# Tuning a minibinder against Daphnia 5'-nucleotidase

The surface this binder covered on Daphnia 5'-nucleotidase centred on a helix that ran from a largely hydrophobic patch into an acidic stretch, flanked by loops and neighbouring helices. All structures and outcomes here were computed, and none came from measurement.

Target sequence: MDNLISLIPNLKLSHVHVKDWQNVGDKINKLIAGTHDKLQVIADFDFTLTKFHVDGVRKLSCHGVVENYSKLPDHYKLKSKEMFNKYYPIEIDQHLSVEEKIPLMIEWYDGAHELLEHSNLYKHDFALMVKENPIEFRDGTLQFMKDLNAANIPILVFSAGVGDVIDEALLANNLTQDNVKVISNYMTYNTEGKLVAFTDKLIHMYNKNETSIPHSSTYFQDLSHRHNVILLGDSLGDLQMSKGVEPPSTVLTIGFLNDKIEERLEKYKGEFDIVLVDDQSMDIPDAILKSVLANES

Starting binder, 83 residues: MTLEDMEEKEPLFRLFLKAFLQHLAKKYGDDSFLDLYEEIKDYSVKDIVEILEENLTDKQLSNFFDYFYIFFIHGSFYEYYYG

In silico complex, binder last:
Amino acid sequence: MDNLISLIPNLKLSHVHVKDWQNVGDKINKLIAGTHDKLQVIADFDFTLTKFHVDGVRKLSCHGVVENYSKLPDHYKLKSKEMFNKYYPIEIDQHLSVEEKIPLMIEWYDGAHELLEHSNLYKHDFALMVKENPIEFRDGTLQFMKDLNAANIPILVFSAGVGDVIDEALLANNLTQDNVKVISNYMTYNTEGKLVAFTDKLIHMYNKNETSIPHSSTYFQDLSHRHNVILLGDSLGDLQMSKGVEPPSTVLTIGFLNDKIEERLEKYKGEFDIVLVDDQSMDIPDAILKSVLANES
Amino acid sequence: MTLEDMEEKEPLFRLFLKAFLQHLAKKYGDDSFLDLYEEIKDYSVKDIVEILEENLTDKQLSNFFDYFYIFFIHGSFYEYYYG
Repeated sequence: MDNLISLIPNLKLSHVHVKDWQNVGDKINKLIAGTHDKLQVIADFDFTLTKFHVDGVRKLSCHGVVENYSKLPDHYKLKSKEMFNKYYPIEIDQHLSVEEKIPLMIEWYDGAHELLEHSNLYKHDFALMVKENPIEFRDGTLQFMKDLNAANIPILVFSAGVGDVIDEALLANNLTQDNVKVISNYMTYNTEGKLVAFTDKLIHMYNKNETSIPHSSTYFQDLSHRHNVILLGDSLGDLQMSKGVEPPSTVLTIGFLNDKIEERLEKYKGEFDIVLVDDQSMDIPDAILKSVLANES
Repeated sequence: MTLEDMEEKEPLFRLFLKAFLQHLAKKYGDDSFLDLYEEIKDYSVKDIVEILEENLTDKQLSNFFDYFYIFFIHGSFYEYYYG
């Protein structure tokens, strides 16, 4: 621990939580020993690369950017509000049984997805909606991404969200570098550019791992020598993102705990190597990256 | 979400399976989803997942896993979809 703190002083900060400092130290030493050559990054997008809140004000996810687009048709906005008013009280109701809630929640979730597919949105609307409500990246994310690119360290942005929004957010910030791969759910458009389906390739919470990477991609095979991984997520479901990395591997997992801290902290500490409580910056991932880069021979 | 996560919640998984296939039957007017439920309801969670992978469209399968995750693991559709 003392050697690790001398190397990376920011790990002493009070919002940094670690269950097993020896394990973290051993992993970081393996990342340093491997240099940039053995390193890859795997990161979720929403509330991992992006901010969860600023001064207590919640920030938008990719879905939130779509839902807050000013040019959504009036019938869409009306129906979306009606569904929220009908189903949200059911979600938070403490008297209904699980068996009573399940069919109603399925109606809500499926109704919301169907409404979006019939929204009369066009492909060009995604650029407009990101300009209207720009994605707010964590402080230091742009520099972190530039540092990865300068060192030729690949990053996989792996998201079950809206790939069309992610692409526009990255483009707007000049983050369309060759070292960035986005794997997400994309909309399908007809020949007029009108949205017709939510996605052709469905990344979901069960396959948010190597099985959802296109067969012809060979992404992890091409990176088989990069057995050192920094994994960034904000959800326990993100931990499976590195399962495609060739063994033996060293995976340092960093979890952003943005909300419900008292309820979730002990579970997150049990699953993530490093838990960052309410940290809206990339300071810790960047400090670790800098340690790898500074110790190269 | 892993297969183990669904296995740990087996009674809830079975309630969800029933409700989801009933939803599909109603949505598409296709009672074959109810027949599928009756065929597989007593299978292991692992076998049910494999059969769903073979019998549902990619979209239907994605919705099954995501809706299960949202309801039983994440806990808030509001935060997941609108936040």

Binder helices 1 and 4 lay against target residues V98 to E117. Helix 4 and the binder's N-terminus also met the target loop from L202 to Y206, while helix 5 reached toward target H63, E67 and E91. In each round, a script chose mutations and applied them to the running best.

## Round 1: S62A, S76T, F77K

Binder S62 rested on target H204, S76 grazed target E91, and the F77 ring lay against target W108, Y109 and A112. Predicted binding hardly changed, and the starting design stayed.

K77 kept a backbone hydrogen bond to target E91 and still touched W108 and Y109, so lysine's long carbon chain may have partly substituted for the ring.

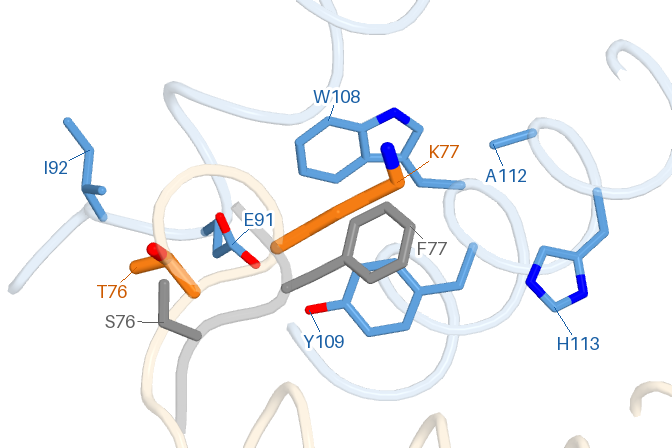
F77K and S76T near target E91, W108 and Y109, with old side chains gray, new ones orange and target residues blue. Here and below, any dashes link polar atoms that lie close in one sampled model; the text follows the consensus of the predictions, so the two can differ.

## Round 2: K59R, F71M

Binder K59 formed salt bridges with target E114 and E117, and F71 touched target V98, K101, I102, M105 and Y109. The result was a better predicted binder and became the running best.

R59 kept the bridge to target E117 and added hydrogen bonds to the target backbone from F198 to D200. M71 retained target I102, M105 and Y109. Anchoring that loop may have helped, but neither mutation was tested alone.

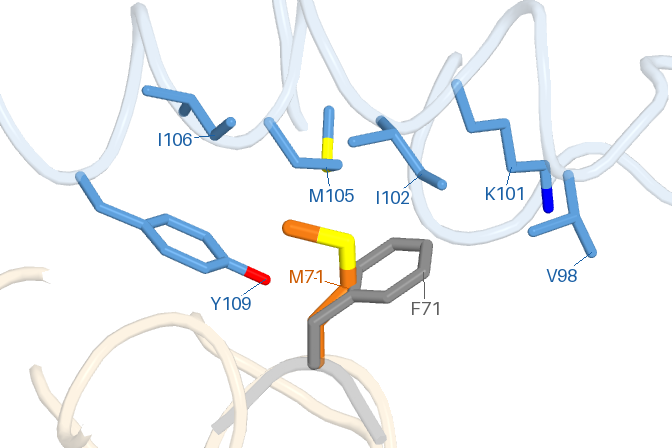
F71M beside target V98, I102, M105 and Y109.

## Round 3: R59M, S76R

Binder R59 linked target E117 with the F198 to D200 loop, while S76 sat at the edge of target E91. The predicted effect was neutral, so neither mutation was kept.

M59 traded the polar links for contact with target H113, F198 and L202, and R76 remained peripheral. Hydrophobic packing may have compensated for the lost hydrogen bonds.

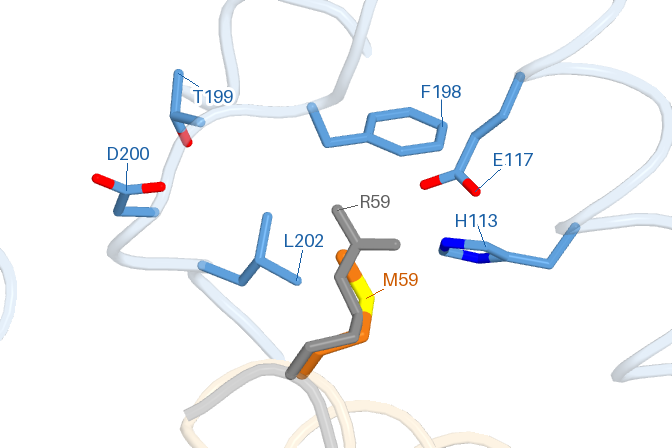
R59M among target H113, E117, F198 and L202.

## Round 4: V49I, M71F

Binder V49 leaned on target Y206, and M71 on target I102, M105 and Y109. By the model, this variant was about as likely to bind as the running best, which stayed.

F71 recovered target V98 and K101, while I49 only brushed target Y206. Either both swaps were tolerated or their effects cancelled.

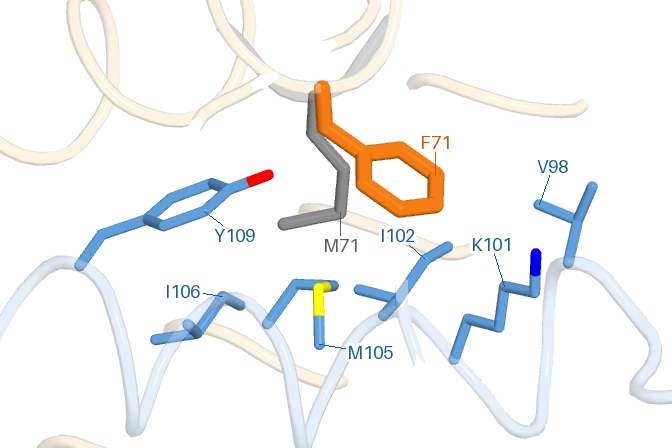
M71F with target V98, K101, I102 and M105.

## Round 5: F65L, Y81E, Y82W

Binder F65 covered target H204 and Y206, Y81 touched target H63, E67, A112 and H113, and Y82 also met target E67. The variant was predicted to bind more weakly and was dropped.

L65 and W82 kept their predecessors' partners, but E81 lost the ring's packing and placed a negative charge near target E67. That made Y81E the likeliest cause.

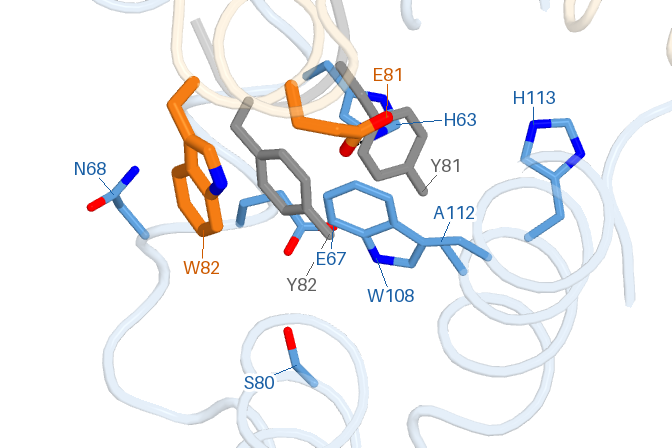
Y81E and Y82W near target H63, E67, A112 and H113.

## Round 6: L15A, A19M, D66S

Binder L15 touched target E99, A19 faced target I102 and P103, and D66 lay against target H204. The predicted effect was positive, and all three mutations were carried forward.

M19 spanned target E99, I102 and P103, whereas A15 and S66 made only glancing contacts. Binder F16 also regained target I102. The larger residue at 19 and smaller one at 15 may together have seated helix 1 better, though D66S could also have contributed.

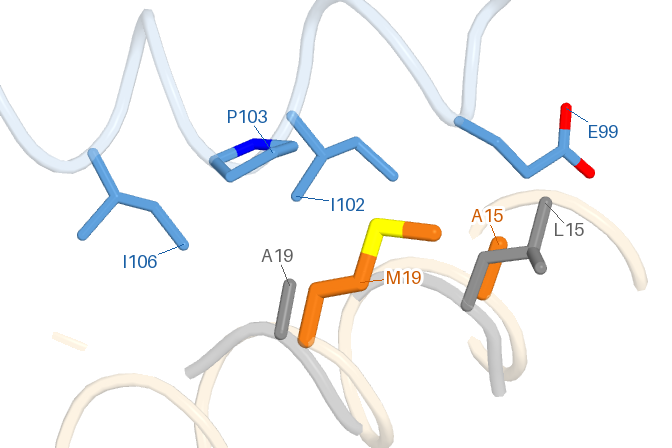
A19M and L15A beside target E99, I102 and P103.

## Round 7: E8H, V49E, F72Y

Binder E8 skimmed target K267, V49 touched target Y206, and F72 sat on target V98 and I102. This combination was far less likely to bind, by the model, and was discarded.

None of the new residues held a stable contact, and binder M1, M6 and F65 lost packing against the target's H204 to Y206 loop. Adding a charge at 49 and a hydroxyl at 72 plausibly disrupted hydrophobic contacts, since polar groups are costly to remove from water.

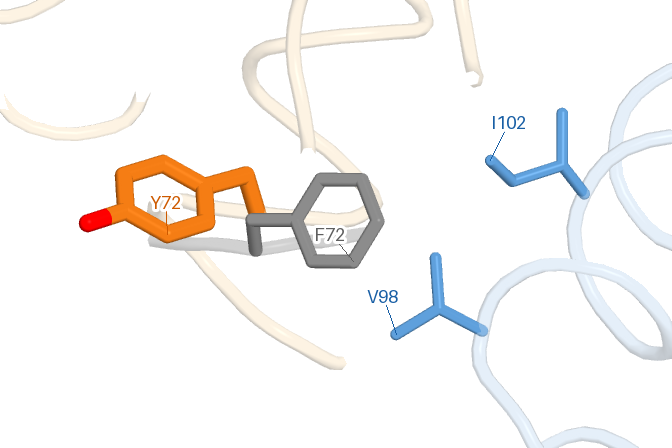
F72Y with target V98 and I102.

## Round 8: F65R, Y67M, Y81F

Binder F65 lay on target H204 and Y206, and Y81 on target H63 and A112. Binder Y67 touched target I106 and Y109 and hydrogen-bonded to D110 and H113. Predicted binding weakened sharply, leaving the running best in place.

R65 had no lasting partner, M67 lost the tyrosine's hydrogen bonds, and F81 settled on target Y109 and A112. Losing both the loop packing and the central polar bonds probably mattered, though their shares could not be separated.

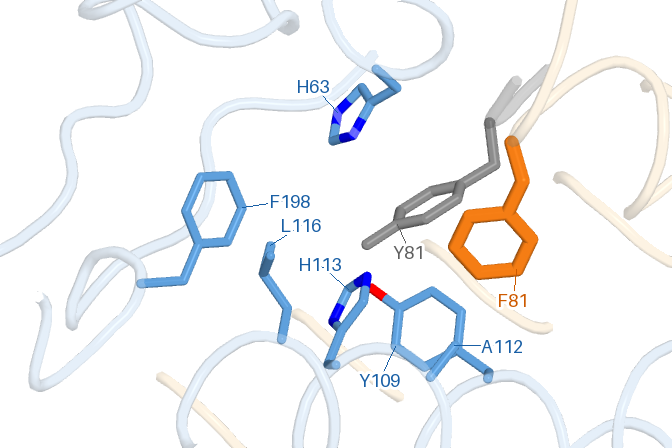
Y81F near target H63, Y109, A112 and H113.

## Round 9: E8D, F77L, Y82R

Binder E8 lightly met target K267, F77 covered target W108, Y109 and A112, and Y82 rested on target E67. The outcome was a much poorer predicted binder, and nothing was retained.

D8 had no stable contact, L77 lost target A112, and R82 only skimmed the target around S61 and G64. Because K77 had also lost that alanine contact without an overall penalty, Y82R was the stronger suspect.

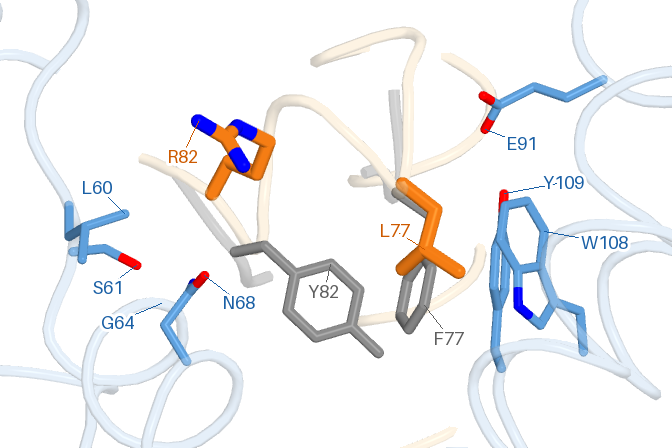
F77L and Y82R among target S61, G64, W108 and Y109.

## Round 10: E53R, F77Y

Binder E53 was at the fringe of target Y206, and F77 lay against target W108, Y109 and A112. The prediction stayed roughly level, and the running best was unchanged.

R53 remained marginal. Y77 lost target A112 but kept W108, Y109 and the backbone bond to E91, again suggesting some tolerance at this position.

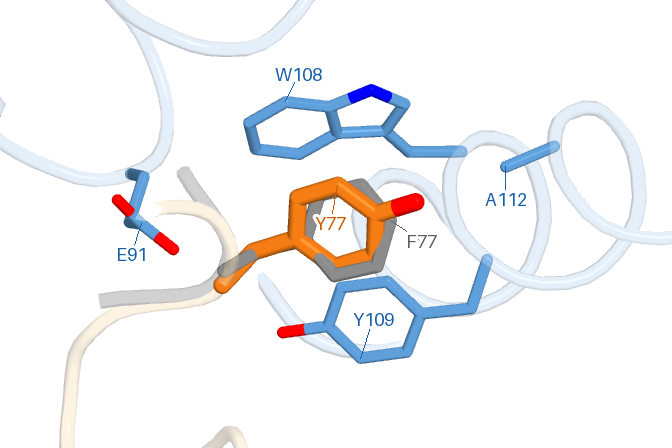
F77Y beside target E91, W108, Y109 and A112.

## Round 11: R14K, S66L, E79R

Binder R14 had no regular target partner, and S66 grazed target H204. Binder E79 formed a salt bridge with target R58 but sat near the like-charged D259. The variant was predicted to bind more tightly and became the running best.

R79 paired with target D259, although it now lay near the positive R58 and K260. K14 stayed off the interface and L66 made only light contacts. Binder Y81 gained a hydrogen bond to target H113, and Y82 gained target H63 and G64, so a better seating of helix 5 may explain more than charge alone.

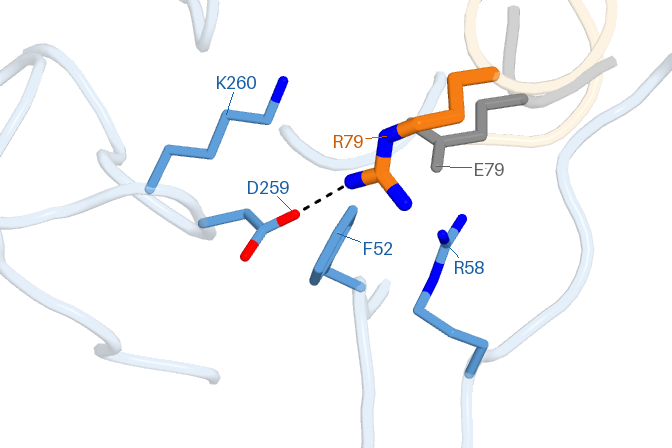
E79R with target R58, D259 and K260.

## Round 12: H23F, N63K

Binder H23 touched target I106 and hydrogen-bonded to D110, while N63 only brushed target D110 and H113. The predicted effect was negative, and the pair was rejected.

K63 formed salt bridges with target D110 and E114. However, F23 could not hydrogen-bond to target D110, and binder Y67 lost its bond to target H113 and its contact with I106. The new bridges apparently did not repay the disturbance.

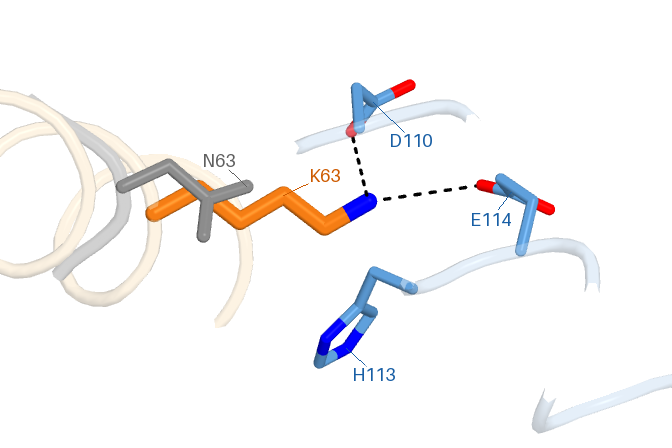
N63K near target D110, H113 and E114.

## Round 13: Y67K, R79D

Binder Y67 combined packing on target I106 and Y109 with hydrogen bonds to D110 and H113, and R79 paired with target D259. By the model, binding became far less likely, so both mutations were dropped.

K67 bridged to target D110 and touched Y109, but lost I106 and H113. Binder K27 lost its bridges to target D110 and E114, and D79 scarcely reached target R58. Lysine probably could not replace tyrosine's mix of shape and hydrogen bonding, though the charge reversal at 79 may have added to the loss.

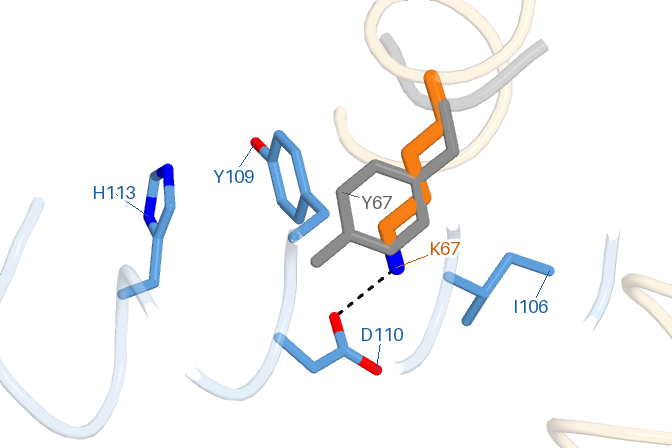
Y67K among target I106, Y109, D110 and H113.

## Round 14: L12F, M19V, M71D

Binder L12 touched target V98, M19 touched target E99 and I102, and M71 nestled against target K101, I102 and M105. The predicted effect was strongly negative, and the running best stood.

F12 and V19 still met the hydrophobic patch. D71 left it for contact and a hydrogen bond with target Y109. A carboxylate where methionine and phenylalanine had both fitted was the most plausible problem.

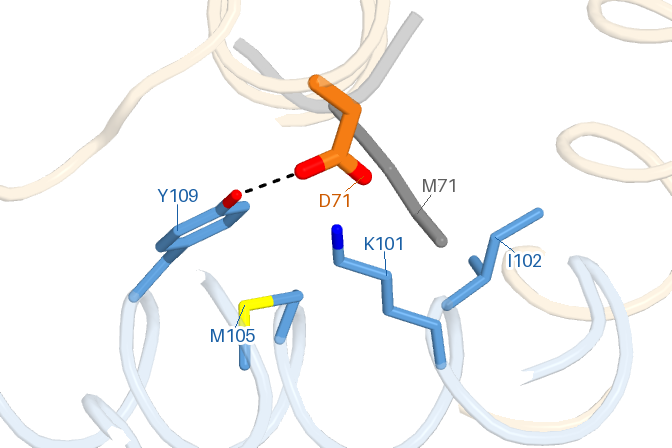
M71D beside target K101, I102, M105 and Y109.

## Round 15: H23F, S62N, N63K

Binder H23 hydrogen-bonded to target D110, S62 to the backbone of target D200 and L202, and N63 sat loosely by target D110 and H113. This was a poorer predicted binder and was not kept.

As in round 12, K63 gained salt bridges while F23 lost the histidine's hydrogen bond. N62 kept the bond to target D200 but not to L202, and did not rescue the pair. H23F and N63K never appeared apart, so either could have been responsible.

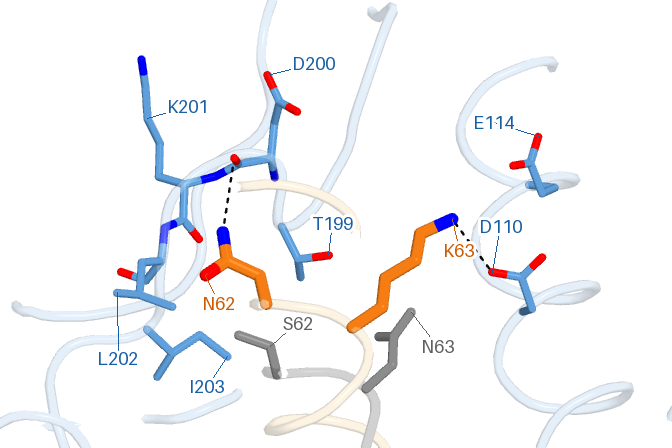
S62N and N63K near target D110, E114, D200 and L202.

## What this target wants from a binder

The overall best came from round 11 and carried R14K, L15A, A19M, K59R, D66L, F71M and E79R relative to the start. It was a far better predicted binder than the starting design, with a confidently modelled interface.

Final sequence: MTLEDMEEKEPLFKAFLKMFLQHLAKKYGDDSFLDLYEEIKDYSVKDIVEILEENLTDRQLSNFFLYFYIMFIHGSFYRYYYG

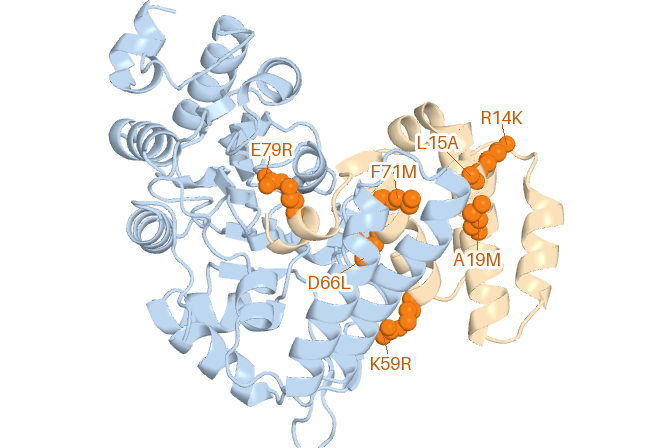
The final complex, with the target pale blue, the binder pale orange and side chains that differ from the start as orange spheres.

Mutations always came in groups, so preferences for single positions are inferences. The predictions favored hydrophobic side chains at binder positions 16, 19, 71 and 72 over the target patch from V98 to I106, and at 49 and 65 against the target's H204 to Y206 loop.

Along the target's acidic stretch, they favored residues that both packed and hydrogen-bonded, especially binder Y67 and probably H23, with K27 and R59 supplying salt bridges. On helix 5, they favored tyrosines at 81 and 82 near target H63 and E67, and accommodated R79 opposite target D259. Position 77 appeared more forgiving.

The predictions disfavored designs that put charges at binder packing positions 49, 65, 67, 71, 81 or 82, or that gained salt bridges to target D110 at the expense of the hydrogen bonds already around it.